# Substitutions in a minibinder against an Achromobacter cupin protein

The target was the (S)-ureidoglycine aminohydrolase cupin domain-containing protein from Achromobacter.

Target sequence: MPDNNARLIRFNGGPMVDPVPGKPKQPLTGDASFLSVKAFDHQKARAGVWESTAGTFQANNAGYIEFGYIVEGACRLVDPDGTVHALEVGDAFVMPEGYSGRWEVDQAVKKIYFISVTQ

Starting binder sequence: SEEEEIEELREEALAVARYLLPEVRGTPLYEKARKARERAERAGSPEELRRIIRYLVELFLESPRNEVPDPVLEIKEKHQ

Co-folded model of the target and the binder:
């Protein structure tokens, strides 16, 4: 049944308010540091803004599907077979459930994202 | 004082749980995390709370999340 009390949640890729700093769980090279703001945090889905400084680190989407959209900077996502996907401002991408690859960030990158929890 | 130490450790345990529970909802780890939070809420000794903190951090690292928030990492390093 639809939720008649549901409200629109707005967010954007502008300056972050009270971001949570973090680190990759599986760094590979460099010392990437993250800043994140969760705009929406629900049992079935999350949405927000994330940024990283330079470094490379694993990408693992066990248990969820992620849509992302680059709003600043650039990066690469590299598939397990070595295929390289260069992503720049304005590029959208989907990491399907179970996607396993790596992020490569030469200077910095910022994205907005939506994550659908599949389990 | 020991009482102050207990409350500081309780706050650390509950901080890890606040990051952890949303990330494990809908997974087998959820009930383990929820029960550990309940134990932290009622624990009465520093040793018990340190054990609970380490367990909550282990659950966080086991979860599917790709990143570790700095507050969780700081607590992990403090209680290694």
């Amino acid at each position: 049944m639809p939720d008649n009390n549901a409200r629109l949640i707005r967010f954007n890729g502008g300056p972050m308010v009270d971001p949570v700093p973090g680190k990759p769980k599986q760094p590979l090279t460099g010392d990437a540091s993250f800043l994140s703001v969760k705009a929406f945090d629900h049992q079935k889905a999350r949405a927000g803004v994330w940024e990283s400084t330079a470094g490379t680190f694993q990408a693992n989407n066990a248990g969820y599907i992620e849509f992302g959209y680059i709003v600043e900077g650039a990066c690469r996502l590299v598939d397990p077979d070595g295929t390289v996907h260069a992503l720049e401002v304005g590029d959208a991408f989907v990491m399907p459930e179970g996607y396993s690859g790596r992020w490569e960030v030469d200077q910095a990158v910022k994205k907005i994202y939506f994550i659908s929890v599949t389990q | 004082s020991e009482e102050e130490e207990i409350e500081e450790l309780r706050e650390e345990a509950l901080a890890v749980a606040r990051y952890l529970l949303p990330e494990v909802r809908g997974t087998p780890l959820y009930e383990k995390a929820r029960k550990a939070r309940e134990r932290a809420e009622r624990a009465g000794s520093p040793e018990e709370l340190r054990r609970i903190i380490r367990y909550l951090v282990e659950l966080f690292l086991e979860s599917p999340r790709n990143e570790v928030p700095d507050p969780v990492l700081e607590i992990k390093e403090k209680h290694q």

All structures and outcomes below were computed, and none was tested experimentally.

## P64→L

Binder loop residue P64 grazed target K25, N60, A62 and Y64. P64→L probably left the binder binding far less tightly and was dropped. No reliable pose emerged, so proline may have mattered for shaping the loop.

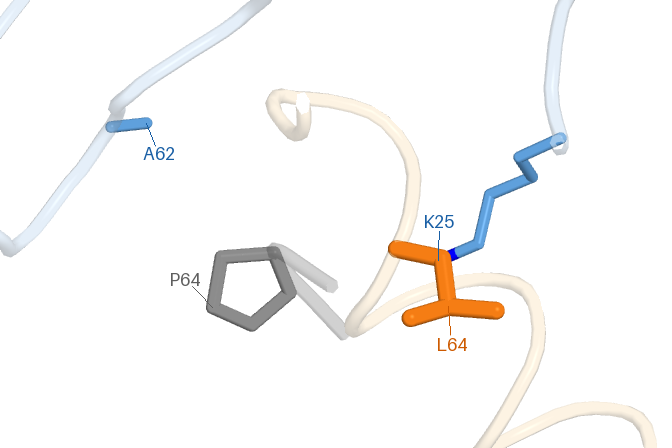
P64→L overlaid on the earlier pose near target K25 and A62, with the old side chain gray, the new one orange and target residues blue. In every panel, a dashed line is a polar contact in that particular model; some don't hold up in repeat predictions, and the text doesn't count them.

## V68→D

Binder strand residue V68 paired backbones with target K23 and rested against K25. For the V68→D candidate, predicted affinity stayed about level, and valine remained. Aspartate kept the pairing and formed a salt bridge with K25, but that lysine lost hydrogen bonds to the backbone of binder F60 and S63, perhaps cancelling the gain.

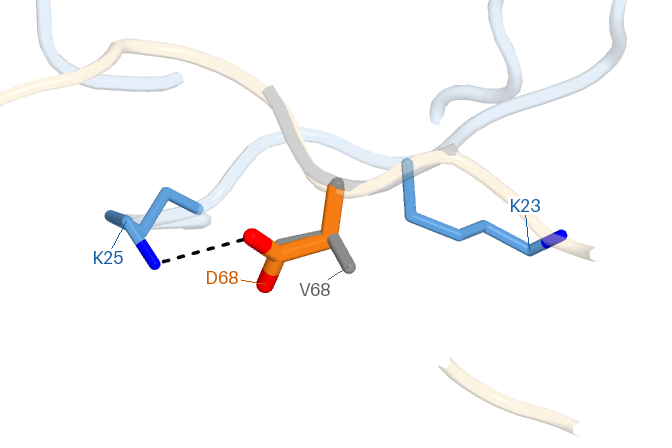
V68→D with target K23 and K25.

## F60→L + E67→Q

Binder F60, in the third helix, hydrogen-bonded to target K25 through its backbone, and strand residue E67 lay against target F34. The candidate's predicted affinity increased, and both substitutions were carried forward. Both contacts persisted, while the binder's L61 backbone reached target K25 and its D70 touched G22. Neither substitution could be credited alone.

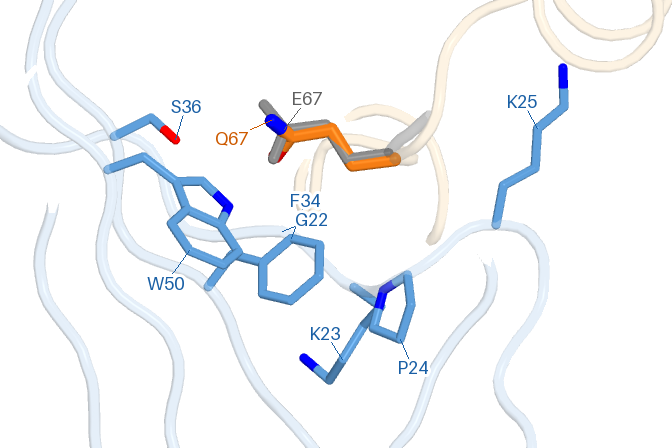
E67→Q amid target G22, K23, P24, K25, F34, S36 and W50.

## Y19→D

Y19, in the binder's first helix, leaned on target V20. Y19→D was predicted to render the binder far less potent at binding than the best design so far, and was discarded. The candidate had no dependable pose, possibly because a small, charged side chain could not replace the ring against a nonpolar neighbor.

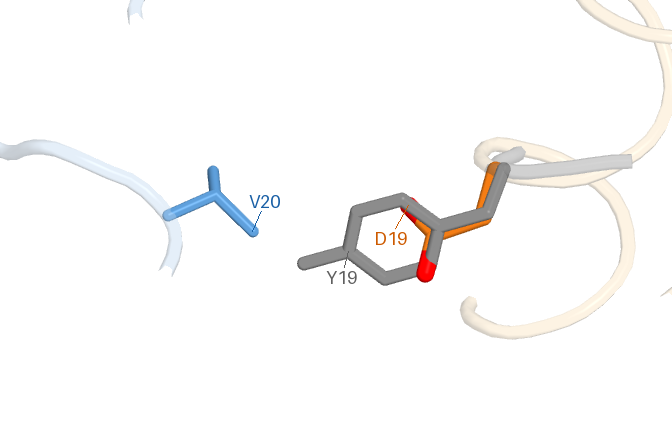
Y19→D overlaid on the earlier pose beside target V20.

## P71→F

P71, in the binder's fourth helix, only brushed target P21. P71→F probably tightened binding and was adopted. The contacts did not explain this: phenylalanine found no stable target partner, and binder Y19 and E23 lost contacts with target V20 and R46, respectively.

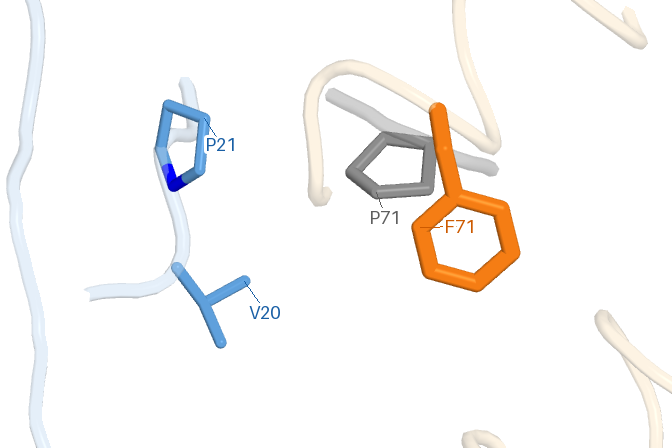
P71→F near target V20 and P21.

## R65→F

Binder loop residue R65 hydrogen-bonded to target K25 through its backbone and sat near the like charge of target R46. For the R65→F candidate, computed affinity rose, making it the best design so far. Phenylalanine kept the backbone bond and settled against target R46, Y64 and I115. It likely both relieved repulsion and covered a largely nonpolar patch.

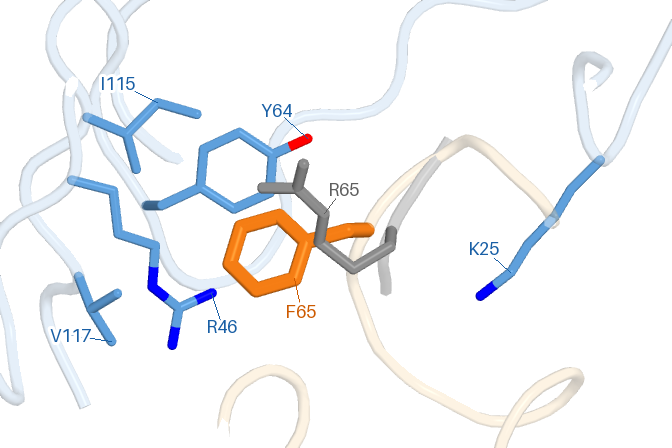
R65→F with target K25, R46, Y64, I115 and V117.

## S63→H + L73→S

Binder loop residue S63 hydrogen-bonded to target K25 through both backbone and side chain, while L73, in the fourth helix, lay against target K23. The candidate's predicted affinity decreased sharply, and both substitutions were rejected. Histidine retained only the backbone bond, and S73 made no lasting contact. Target K25 gained a bond to binder L61 but lost those to L60 and F65. Disturbing the grip on either lysine could have been responsible.

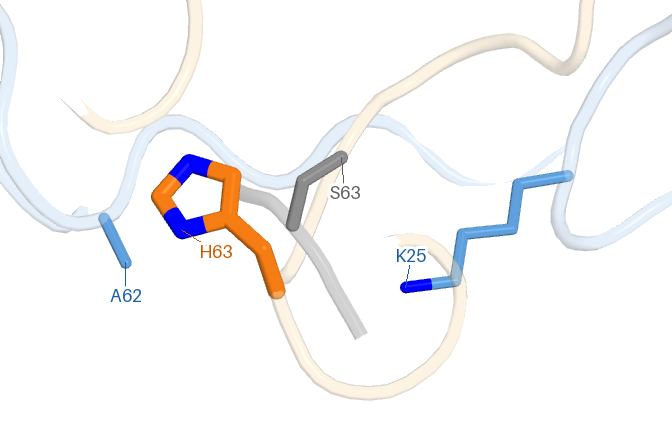
S63→H with target K25 and A62.

## D70→Y

D70, in the binder's fourth helix, paired backbones with target P21, touched P21 and G22, and formed a salt bridge with K23. D70→Y appeared in the predictions to make binding much weaker, so aspartate stayed. Tyrosine kept the pairing, contacted P21 and K23, and hydrogen-bonded to target S33. The salt bridge disappeared, as did a bond from binder Q67 to target S36, suggesting that the bulky ring disturbed the neighboring strand.

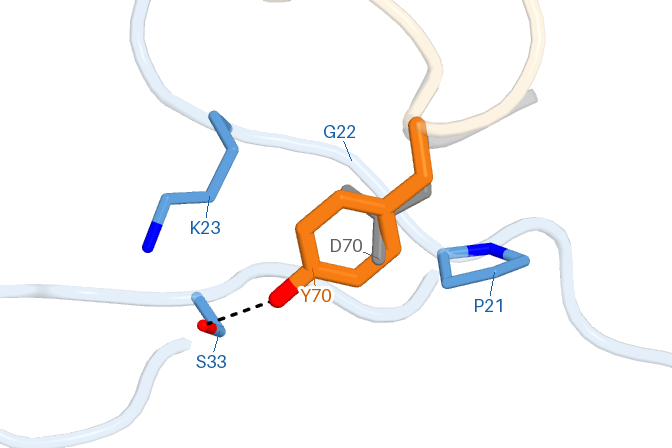
D70→Y with target P21, G22, K23 and S33.

## E23→F

E23, in the binder's first helix, formed a salt bridge with target K38. E23→F probably loosened binding and was not kept. The new residue's backbone hydrogen-bonded to target R46, but the salt bridge was gone, a plausible cause. Binder F65 also lost contact with target I115, and binder N66 traded its bonds to target N60 and Y64 for one to Q58.

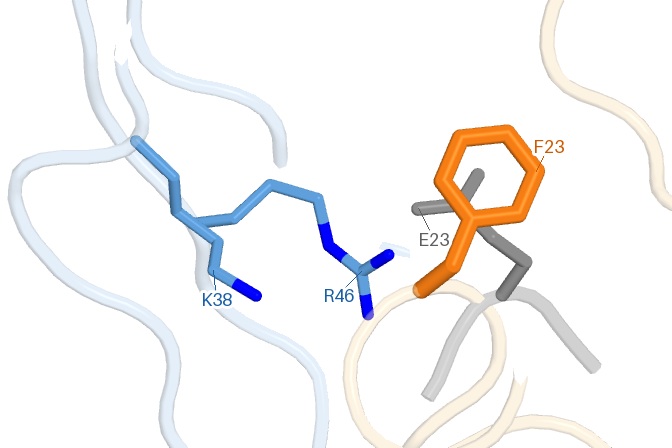
E23→F with target K38 and R46.

## E23→D + Q67→E

Binder E23 was paired with target K38, while binder Q67 lay against target F34 and hydrogen-bonded to S36. For this candidate, predicted affinity rose relative to the best design so far, and both substitutions were retained. D23 kept the salt bridge and added a backbone bond to target R46, E67 preserved both glutamine contacts, and binder Y19 came to rest on K38. A shorter acid may have seated the helix better, or extra negative charge may have suited this basic surface.

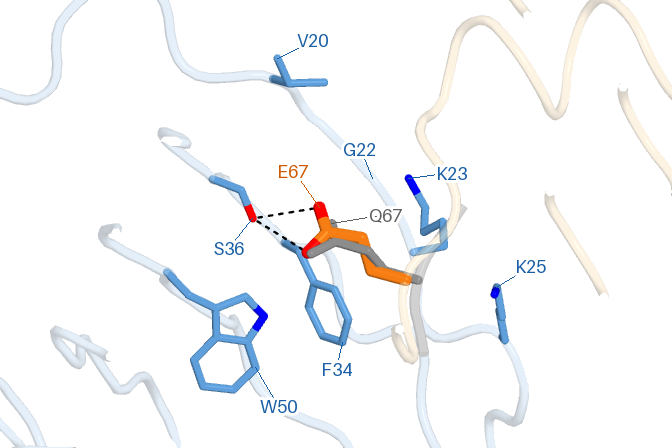
Q67→E amid target V20, G22, K23, K25, F34, S36 and W50.

## N66→G

Binder loop residue N66 paired backbones with target K25, touched N60, and hydrogen-bonded to the N60 backbone and to Y64. The N66→G candidate's predicted affinity was roughly maintained, and asparagine stayed. Only the backbone pairing survived, so the side-chain contacts apparently offered little net benefit.

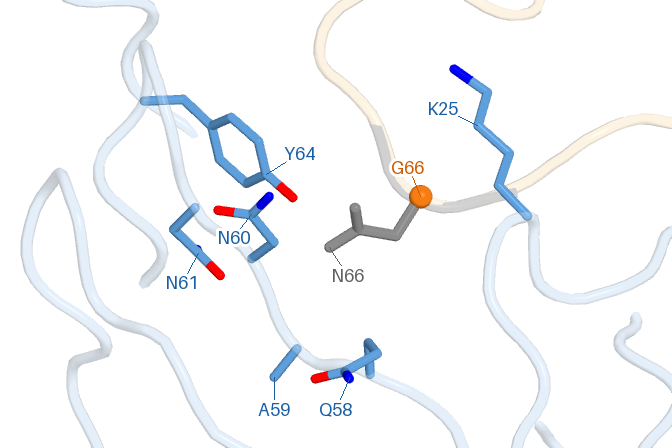
N66→G with target K25, Q58, A59, N60, N61 and Y64.

## F65→E

Binder F65 covered target R46, Y64, I115 and V117, with its backbone bonded to K25. F65→E was predicted to render the binder far less potent at binding, and was set aside. Glutamate kept the backbone bond and formed a salt bridge with R46, but lost the ring's packing. Since phenylalanine outperformed side chains of either charge, nonpolar coverage seemed to matter most here.

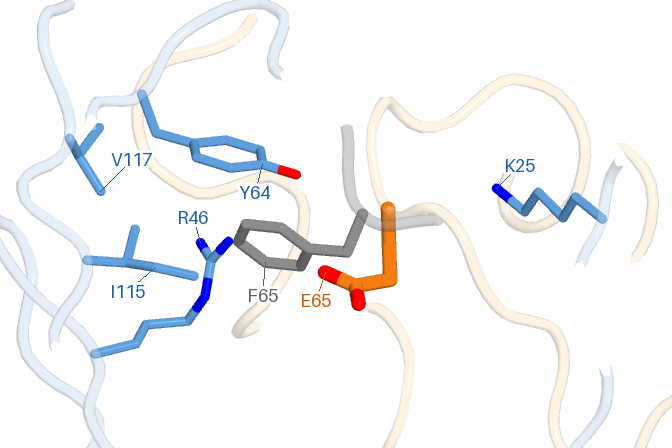
F65→E with target K25, R46, Y64, I115 and V117.

## D23→E + E67→V

Binder D23 engaged target K38 and R46, and binder E67 contacted target F34 and S36. Together, the substitutions probably weakened binding, and neither was kept. The K38 salt bridge and F34 contact remained, but the hydrogen bonds to R46 and S36 vanished. Binder Y19 and V68 also stopped packing against target K38 and K23, respectively. Either substitution might have caused the decline.

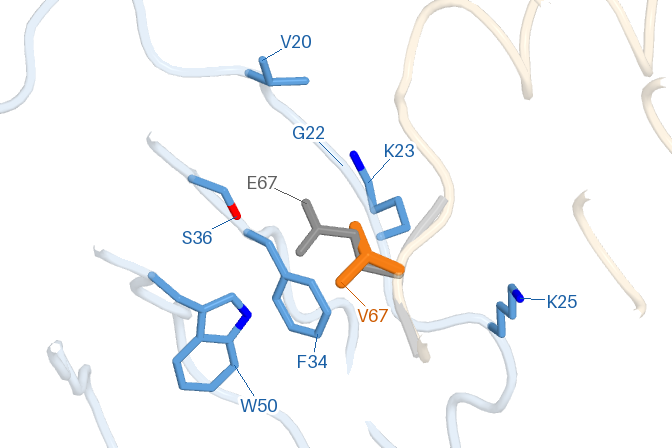
E67→V amid target V20, G22, K23, K25, F34, S36 and W50.

## D23→L

Binder D23 reached target K38 with its carboxylate and R46 with its backbone. For the D23→L candidate, computed affinity fell, so aspartate remained. Leucine held the backbone bond but lost the salt bridge, and the same Y19 and V68 packing disappeared. As with phenylalanine earlier, a nonpolar side chain seemed a poor replacement for an acid facing lysine.

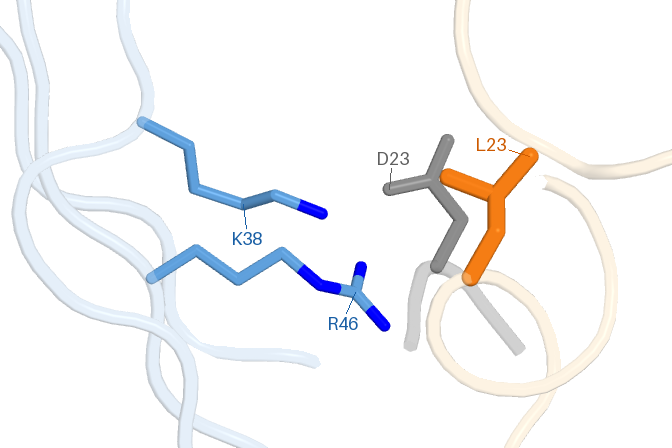
D23→L with target K38 and R46.

## D70→L

Binder D70 lay along target P21 and G22 and paired its charge with K23. The D70→L candidate's predicted affinity was essentially unchanged, and the substitution was not adopted. Leucine preserved the backbone pairing and packing with P21 but gave up the salt bridge. That bridge therefore looked dispensable, and tyrosine's earlier penalty more likely reflected size or shape.

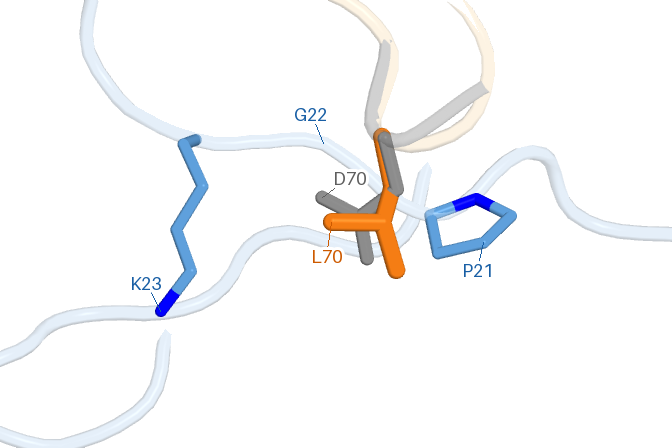
D70→L with target P21, G22 and K23.

## R25→E

Binder loop residue R25 touched target Q43 and hydrogen-bonded to R46 through its backbone. R25→E was predicted to leave the binder about as potent at binding as the best design so far, and arginine was retained. Glutamate still touched Q43 but lacked the R46 bond. Charge at this position seemed to matter little.

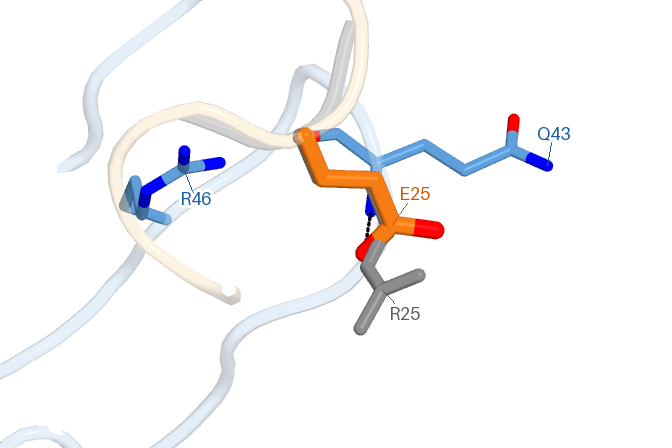
R25→E with target Q43 and R46.

## What the target wants from a binder

The best design overall carried E23→D + F60→L + R65→F + P71→F, with position 67 back at its original glutamate. It was predicted to bind far more tightly than the starting design, with a confidently modelled interface.

Final binder sequence: SEEEEIEELREEALAVARYLLPDVRGTPLYEKARKARERAERAGSPEELRRIIRYLVELLLESPFNEVPDFVLEIKEKHQ

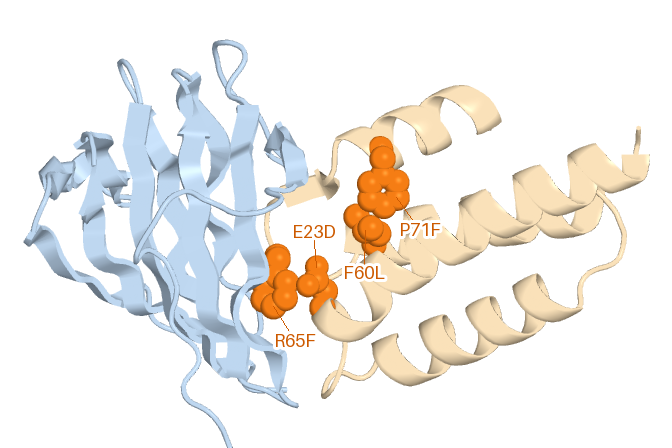
The final complex, with the target pale blue, the binder pale orange and side chains differing from the start as orange spheres.

The predictions favored a binder whose N66, V68 and D70 paired backbones with target K25, K23 and P21, while the backbones of its L60, S63 and F65 also held K25. Among side chains, they favored phenylalanine at binder position 65, covering target R46, Y64, I115 and V117, and an acid at 23, facing target K38. They also supported Y19 in the first helix, P64 in the loop and, for unclear reasons, F71. A polar residue at 67 beside target F34 and S36, S63 and L73 appeared worth keeping, although these were changed only in paired substitutions.

Binder positions 25, 66 and 68 tolerated the replacements tried, and position 70 accepted leucine. The predictions disfavored charge at 65, nonpolar residues at 23, tyrosine at 70, aspartate at 19 and leucine at 64. New salt bridges, at 65 or 68, did not improve predicted binding when they came at the expense of existing packing or hydrogen bonds.